The target is a type III secretion protein from Rugamonas aquatica.

Target sequence: MGMLEQILRVKRHREEKAEMAVASGRSVLAEAARRSELAGVALTQYQQWSAQRERSMYADLCQRVVAPRELQWLREDVASLRETEREKQELLAKAELQREQAEDDLREARNRLALAVRTRQKFIELVAAEDDLLRHESERGDEIETDDNHVAGRERDNWREHDEP

Starting nanobody, numbered sequentially along the chain: QVQLQESGGGLVQAGDSLRLSCAASGRISSNSLMGWFRQAPGKEREFVAASLWGNTYSDSVKGRFTISRNNAKNTVYLQMNSLKPEDTAVYYCVAERLGTSSGSSSSDLDFYWGQGTQVTVSS

Predicted starting complex, target first:
């Protein structure tokens, strides 16, 4: 009785922790999804613009005779375009990895909650079965004691309770 | 460390217009995307619009909302026309944090988010 109720209290506490972990996992996944979407938009817009920018720079050079310093400026500008694109690709890759990890963590948290729910339900059933057994044993003992009391007179109630009469 | 501050939210009637502003406390590169997300009660935050070298909109706001940007003021705007009750949300400003030009670490790459401004559209 008291031990099974204490175990049930522990199982409820574990279920509550698992519920909180699922809620936290949903929030983390939502944040990761926002970052992934934003990084994708940023990369797509930049790739479209930088491709047009690079074509424009080469077209300008093809129209004229250029100094060696102008070719060096072109190389530096193209390198800068490519470095920015690499940073955006890296930010997207980081966001996608974070989203994947958040999905896996949420799945694991949901699995742990399902186990905690099943485990607590089993203990609810065990507590109910133990109570039924104890009640049947008490009723059988009361019948035996009542029969003794019919032979010997009544003795008495001291359950705490009850007092029951 | 850059902070984003939204303004211009409020309560309006369906069909009305609002203009949101978002100012950054420091310089935002012209190569950094700035944009808007929104979160309605009980829903996930969703993309609204982004501005970099072009403008991108979610399907739900195309033709009604216009994003614009002033790089000299580090500010992005969202003009919201023909507002509907389903546009009711907290609107968040966002900006990319890019690394240094000298080969930045990936740990420097992130996003700045504002605190949000409430837009409520009553029918």
């Amino acid at each position: 009785m008291g031990m099974l109720e204490q175990i049930l209290r522990v199982k409820r506490h574990r279920e509550e922790k698992a519920e909180m972990a699922v809620a936290s996992g949903r929030s983390v996944l939502a944040e990761a999804a926002r970052r992934s979407e934003l990084a994708g938009v940023a990369l797509t817009q930049y790739q479209q613009w930088s491709a047009q920018r690079e074509r424009s720079m080469y077209a300008d050079l093809c129209q004229r005779v250029v100094a060696p310093r102008e070719l060096q400026w072109l190389r530096e500008d193209v390198a800068s375009l490519r470095e920015t694109e690499r940073e955006k690709q890296e930010l997207l890759a980081k966001a996608e990895l974070q989203r994947e990890q958040a999905e896996d963590d949420l799945r694991e948290a949901r699995n742990r909650l399902a186990l905690a729910v099943r485990t607590r339900q089993k203990f609810i059933e065990l507590v109910a079965a133990e109570d039924d057994l104890l009640r049947h044993e008490s009723e059988r003992g009361d019948e035996i004691e009542t029969d003794d009391n019919h032979v010997a007179g009544r003795e008495r109630d001291n359950w705490r309770e009850h007092d029951e009469p | 460390q850059v902070q984003l501050q939204e303004s211009g939210g409020g309560l309006v009637q369906a069909g009305d217009s609002l203009r949101l502003s978002c100012a950054a406390s420091g310089r935002i590169s012209s190569n950094s995307l700035m944009g808007w997300f929104r979160q309605a009660p009980g829903k996930e935050r969703e993309f609204v619009a982004a501005s970099l070298w072009g403008n991108t909109y979610s399907d739900s706001v195309k033709g009604r909302f216009t994003i614009s940007r002033n790089n000299a003021k580090n500010t992005v705007y969202l003009q919201m026309n023909s507002l509907k009750p389903e546009d009711t949300a907290v609107y968040y400003c966002v900006a990319e944090r890019l690394g240094t030009s000298s080969g930045s670490s990936s740990s420097d790459l992130d996003f700045y988010w504002g605190q949000g401004t409430q837009v409520t559209v009553s029918s």

All structures and changes in binding described here are computed predictions, and none was checked by measurement.

## Variant 1

The first changes were N31Y/S106N/S107Q. In CDR1, N31 lay against target T84 and made a backbone hydrogen bond with target K88, while both CDR3 serines grazed target K94. The combination was predicted to be severely damaging. No reliable complex emerged. Tyrosine may have been too bulky at 31, but the serine changes could also have been responsible.

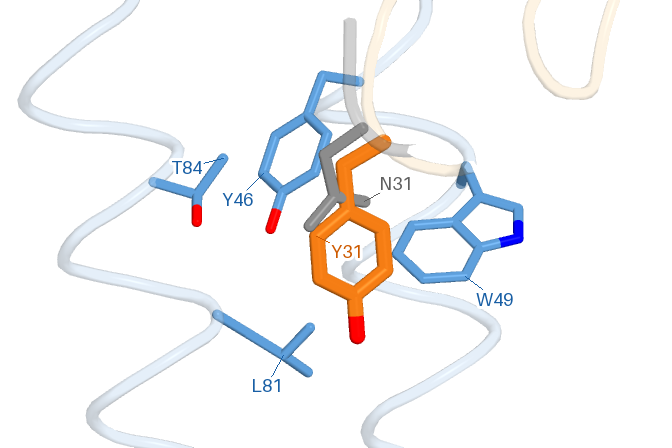
N31Y near target Y46, W49, L81 and T84, with the old side chain gray, the new one orange and target residues blue. Only one of the repeated predictions is pictured each time, with dashes for its possible hydrogen bonds; some don't hold up in repeat predictions, and the text doesn't count them.

## Variant 2

L98R replaced a CDR3 leucine that lightly touched target E87 and K88. The calculation strongly disfavored it and could not place the nanobody with confidence. Although arginine might have paired with the glutamate, a long cationic side chain was probably a poor neighbor for the lysine.

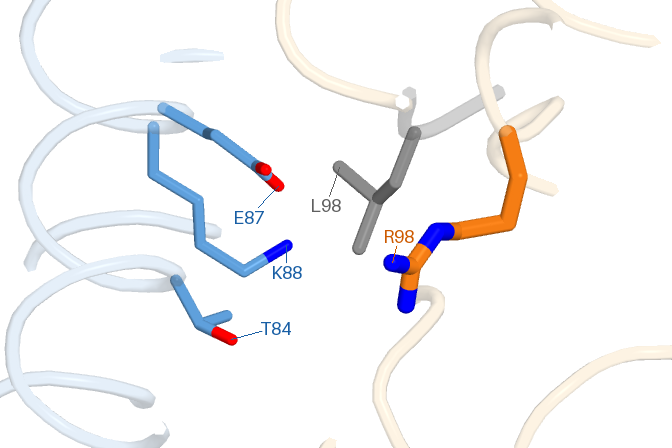
L98R beside target T84, E87 and K88.

## Variant 3

In L33F/V94I/D110G, the original L33 of CDR1 rested on target L38, V41 and A42. In CDR3, V94 also met target L38, and D110 brushed target L91. This variant ranked far worse, with no dependable binding mode. Enlarging both side chains around target L38 may have overfilled the space, though glycine could also have loosened CDR3.

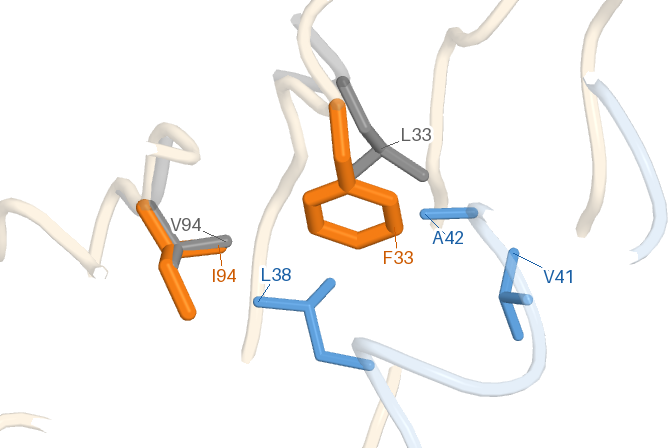
L33F/V94I laid onto the earlier pose, with target L38, V41 and A42.

## Variant 4

L33W/N55L/S104H again altered the leucine covering target L38, V41 and A42. N55 in CDR2 skimmed target Q45, and S104 in CDR3 had no stable partner. These changes were expected to hurt badly. The pose was again uncertain, consistent with limited room for a ring at 33, although that change was never made alone.

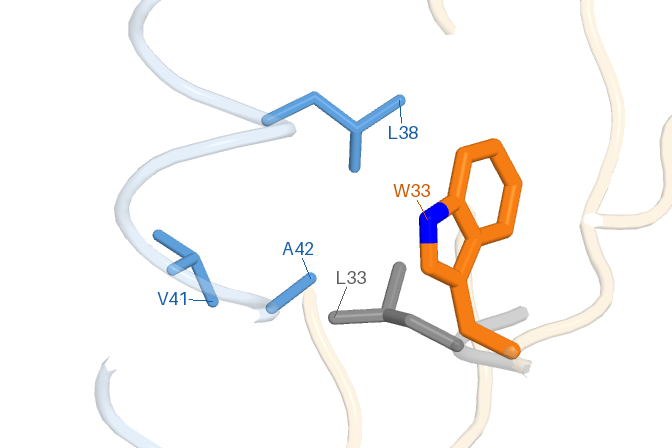
L33W against target L38, V41 and A42.

## Variant 5

S106G/D108N/F111L lay entirely in CDR3. F111 sat on target R35, L38 and A39, S106 grazed target K94, and D108 had no lasting contact. The set was predicted to be advantageous and became the running best.

The pose shifted. L111 kept target R35 and L38, N108 just reached target L91, and G106 was free. Binder F47 gained target L38, L109 gained target K94, and W53 made a backbone hydrogen bond with target Q45. Meanwhile, binder N31 lost its hold on target T84 and K88, and L52 stopped packing against target Q45. A smaller residue at 111 and a more flexible, less acidic loop may together have let the nanobody settle differently.

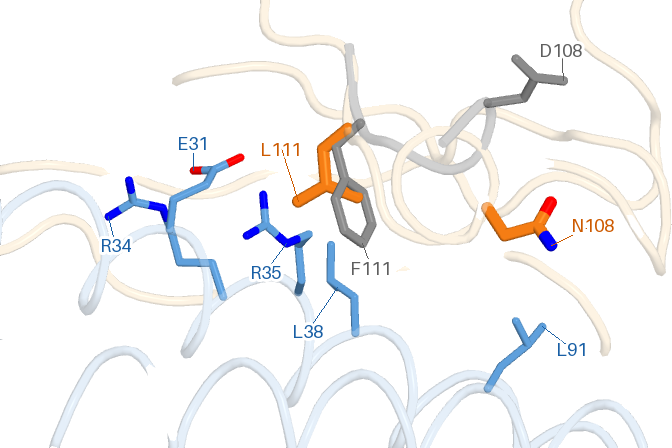
F111L/D108N with the old binder laid onto the new pose, near target E31, R34, R35, L38 and L91.

## Variant 6

Next came L52F/T56R/S105D. In CDR2, L52 touched target A42 and T56 touched target V41, and both hydrogen-bonded to target Q45, L52 through a backbone bond. S105 had no steady contact. The variant ranked far below the running best and gave no trustworthy pose. Larger side chains may have crowded CDR2, and arginine would have removed the threonine hydroxyl suited to bonding with target Q45.

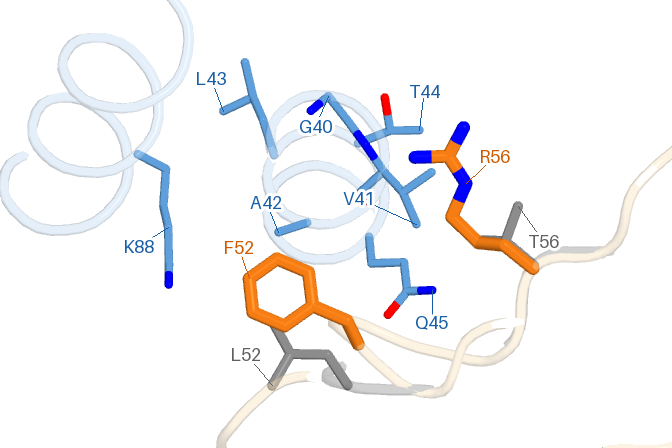
L52F/T56R laid onto the earlier pose, near target V41, A42, Q45 and K88.

## Variant 7

L33K/S51N/N108E changed the leucine over target L38, V41 and A42, along with residues that only brushed target Q45 (S51) and L91 (N108). The calculation heavily disfavored the result. The nanobody took a different pose, in which none of the new residues held a contact. The cost of burying lysine's charge on a nonpolar patch was one plausible cause.

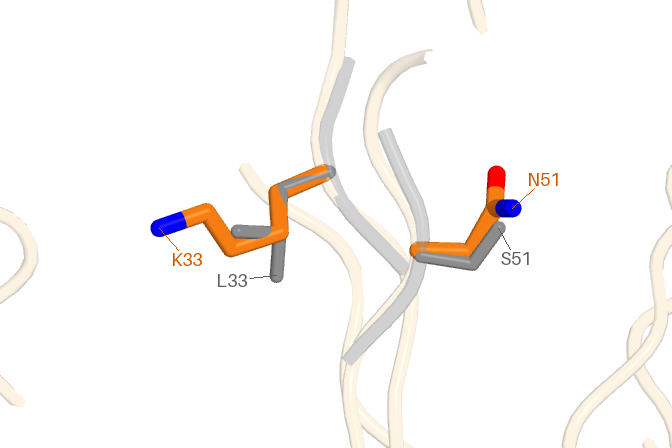
L33K/S51N, with the old binder laid onto the new pose and no target residue close enough to draw.

## Variant 8

N31Q/N55T/L98V affected the margins of the interface: N31 now only grazed target K88, N55 skimmed target Q45, and L98 had no regular partner. The changes were expected to help, and all were carried into the new running best.

Q31 made no steady contact, while T55 and V98 lightly touched target Q45 and L91, respectively. Elsewhere, binder F47 gained target V41 as L33 lost it, and N108 hydrogen-bonded to target K94. Binder L109 traded packing on target K94 and A95 for a backbone hydrogen bond with target R35. Any benefit was probably indirect, through small loop adjustments.

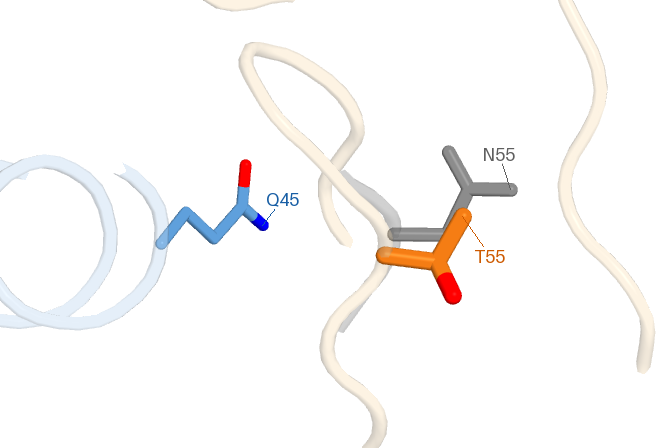
N55T beside target Q45.

## Variant 9

Before S51N/E96N/S102Q, S51 grazed target Q45, E96 in CDR3 sat loosely by target L38, A39 and A42, and S102 had no stable contact. The predicted effect was very damaging. The pose changed, leaving all the new side chains without steady partners. S51N had also been present when variant 7 changed pose, so it was a suspect, but the contacts did not identify a cause.

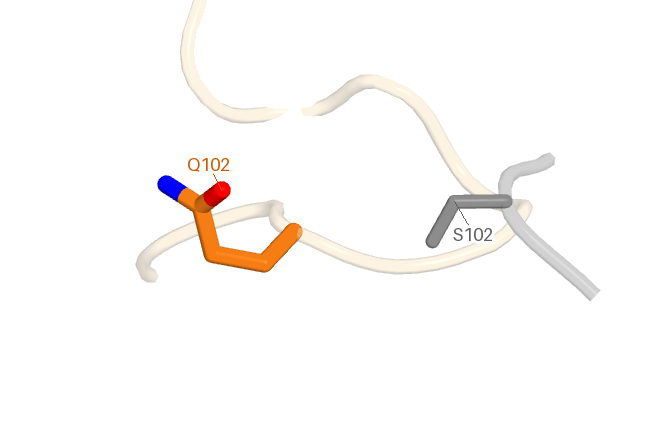
S102Q, with the old binder laid onto the new pose and no target residue within drawing range.

## Variant 10

S102A removed the hydroxyl from a CDR3 serine with no persistent target contact. It was predicted to be tolerated, without a gain, and was not kept. Alanine likewise stayed clear of the target, suggesting that the hydroxyl contributed little.

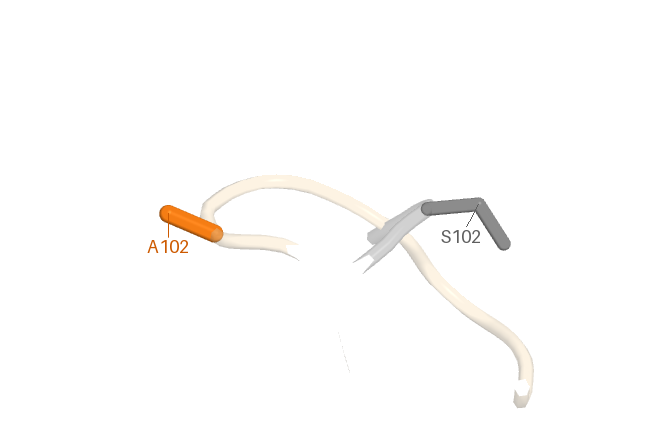
S102A, with the old binder laid onto the new pose and no target residue near enough to show.

## Variant 11

W53F/G106Q/N108Y altered the CDR2 tryptophan that lay against target Q45, Y46, W49 and K88 and made a backbone hydrogen bond with target Q45. G106 grazed target K94, and N108 hydrogen-bonded to target K94 and Q98. The variant ranked about level with the running best, which stood.

F53 preserved the tryptophan's contacts, so a smaller ring apparently sufficed. Q106 still grazed target K94, whereas Y108 lost the hydrogen bonds and merely brushed target L91. Binder V98 packed more firmly on target L91 and F47 lost target V41, so gains and losses may have canceled.

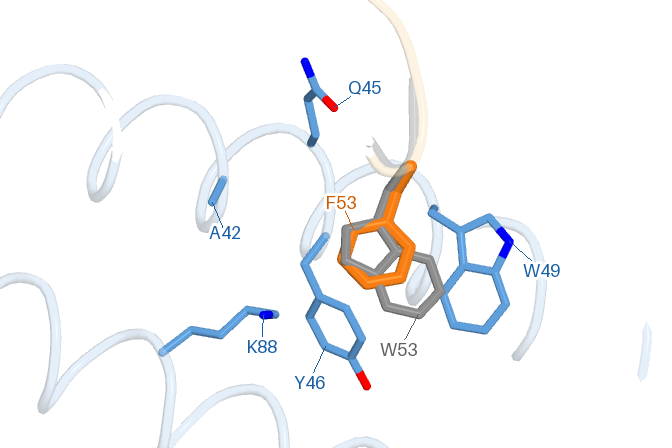
W53F among target A42, Q45, Y46, W49 and K88.

## Variant 12

In L33P/G54A/L109I, L33 had covered target L38 and A42, and G54 had made a backbone hydrogen bond with target Q45. L109 had contacted target R35, A39 and L91, with a backbone bond to the arginine. The calculation came out strongly against this variant.

The nanobody moved: P33 met target W49, A54 bonded to target S56, and I109 lay by target Y46, S80, L81 and T84. Proline's constraint and the loss of glycine's flexibility may have distorted the loops that recognized the original site.

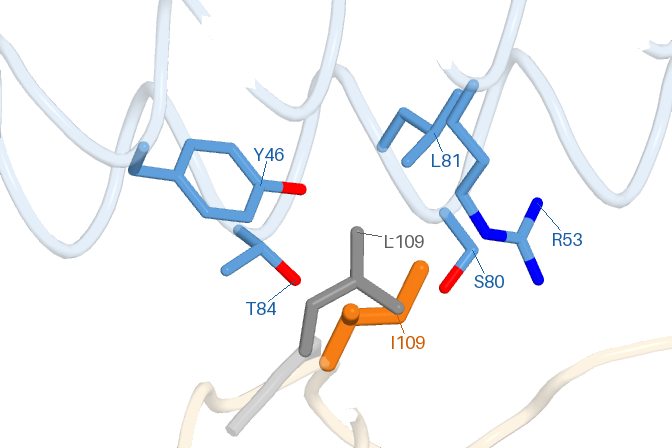
L109I with the old binder laid onto the new pose, near target Y46, R53, S80, L81 and T84.

## Variant 13

E96M replaced a glutamate that had formed a salt bridge with target K88 in the starting design but now only skirted target L38, A39 and A42. The change was favored by the calculation and joined the running best. M96 packed against target L38. With the salt bridge already gone, a flexible hydrophobic side chain probably suited this nonpolar surface better than an unpaired carboxylate.

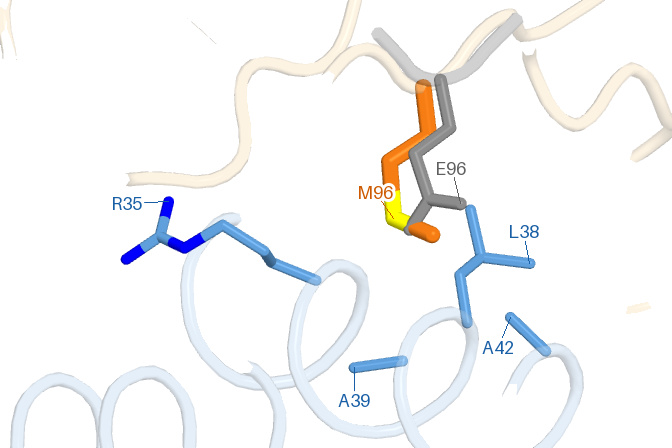
E96M facing target R35, L38, A39 and A42.

## Variant 14

S105R changed a CDR3 serine in faint contact with target K94. It was expected neither to help nor to hurt, and was left behind. The arginine found no steady partner and presumably pointed into solvent.

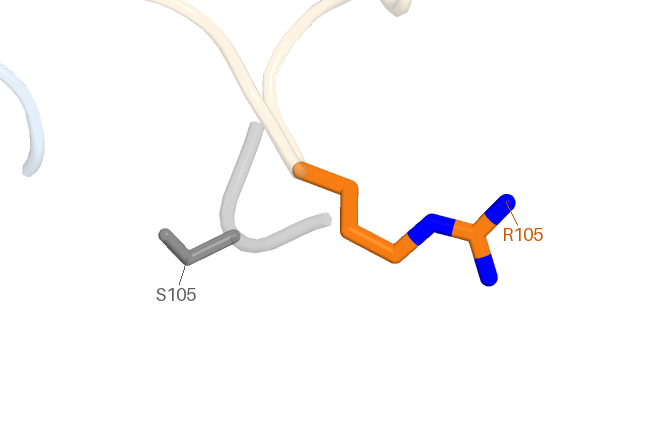
S105R, with the old binder laid onto the new pose and no target residue close enough to draw.

## Variant 15

L52F/V94P/L111F involved L52, with its backbone hydrogen bond to target Q45, V94 on target L38, and L111 on target E31, R34 and R35. It ranked much worse than the running best.

F52 kept the bond and added target A42 and K88, and F111 lay on target R35 and L38. However, both P94 and the unchanged L33 lost target L38. Binder W53 also lost target K88, and S107 its backbone bond with target K94. Proline may have disturbed the strand leading into CDR3, although the phenylalanines could have shared the blame.

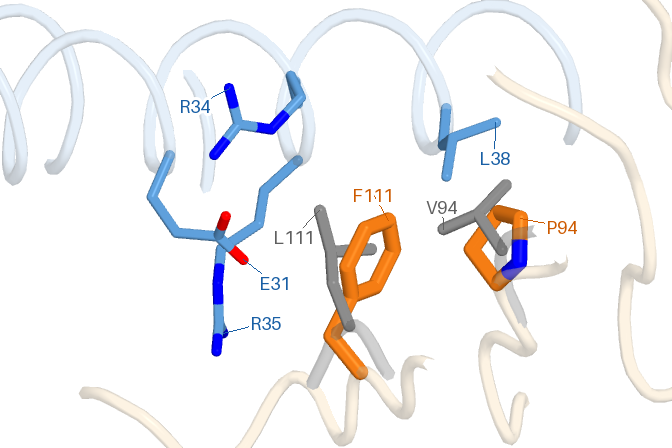
L111F/V94P near target E31, R34, R35 and L38.

## Variant 16

With L52Q/W53D/L109S, the original L52 and W53 had backbone hydrogen bonds with target Q45. W53 also rested on target Q45, Y46, W49 and K88, and L109 on target R35, A39 and L91. The calculation had no clear preference, so the running best remained.

Both backbone bonds survived. D53 still touched target Q45, Y46 and W49 and formed a salt bridge with target K88, perhaps offsetting the lost ring. S109 retained target R35 and L91, adding a backbone bond to the arginine. Binder V98 gained packing on target L91, while S107 lost its bond to target K94.

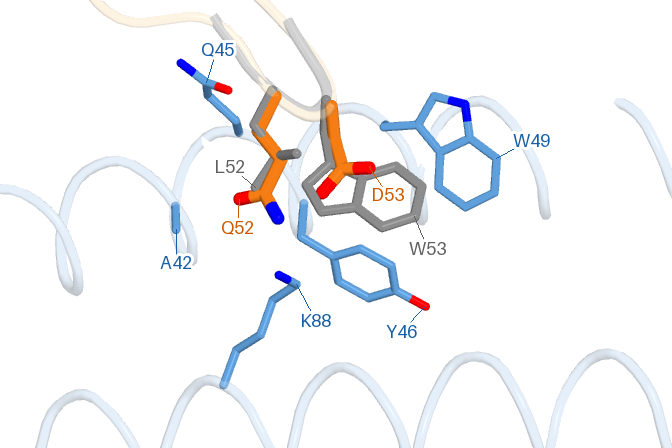
W53D/L52Q near target A42, Q45, Y46, W49 and K88.

## Variant 17

W53L/S107E/L111N replaced the tryptophan against target Q45, Y46, W49 and K88, the serine with a backbone bond to target K94, and the leucine on target E31, R34 and R35. The set was predicted to be highly damaging, and no credible pose was found. Position 53 had accepted quite different side chains, so lost hydrophobic packing at 111 or disruption at 107 seemed likelier causes, though neither was isolated.

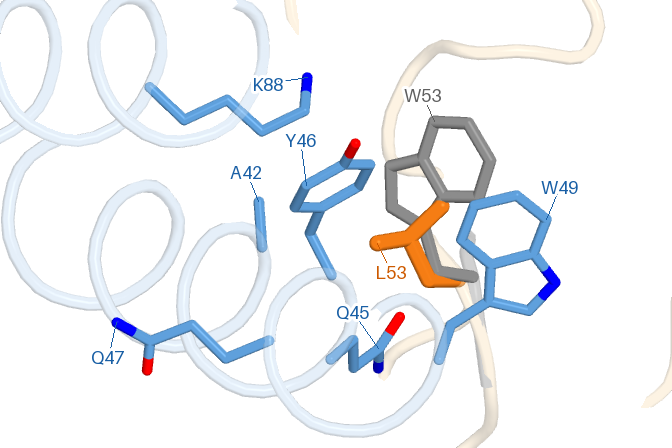
W53L laid onto the earlier pose, near target Q45, Y46, W49 and K88.

## The best design and the target's preferences

Variant 13 was the best overall, carrying N31Q/N55T/E96M/L98V/S106G/D108N/F111L. It ranked far better than the start in predicted binding, and its interface was modeled with confidence.

Final sequence: QVQLQESGGGLVQAGDSLRLSCAASGRISSQSLMGWFRQAPGKEREFVAASLWGTTYSDSVKGRFTISRNNAKNTVYLQMNSLKPEDTAVYYCVAMRVGTSSGSSGSNLDLYWGQGTQVTVSS

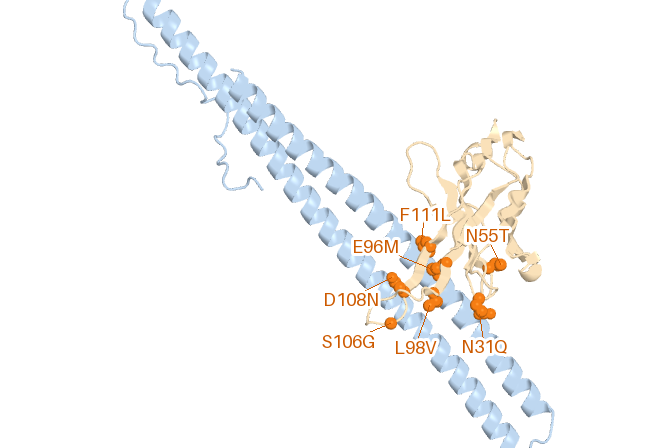
The final complex, with the target pale blue, the binder pale orange and side chains that differ from the start as orange spheres.

The predictions favored hydrophobic cover for the helical surface around target L38, supplied by binder L33, V94 and M96 with framework F37 and F47. Methionine at 96 was the only improvement traced to a single change. Next to this patch, binder L111 lay on target E31, R34 and R35, and framework W113 hydrogen-bonded to target E31 and packed on target R34. Leucine at 111 appeared preferable to phenylalanine or asparagine, though always alongside other changes.

Target Q45 was the polar anchor, making backbone hydrogen bonds with binder A50, L52, W53 and G54 and a further bond with T56. The calculations favored keeping this CDR2 arrangement while allowing some side-chain freedom: leucine or glutamine at 52, and an aromatic ring or an aspartate paired with target K88 at 53. In CDR3, binder S107 and N108 bonded to target K94 and Q98, and L109 covered target R35, A39 and L91, but positions 108 and 109 accepted tyrosine and serine, respectively.

The predictions argued against arginine at binder position 98, at least in the starting pose. Less directly, since the changes came in groups, they discouraged rings, charge or proline at 33, replacing V94 or S107, asparagine at 51 and phenylalanine at 52. Single changes at 102 and 105, which had little contact with the target, offered no predicted gain.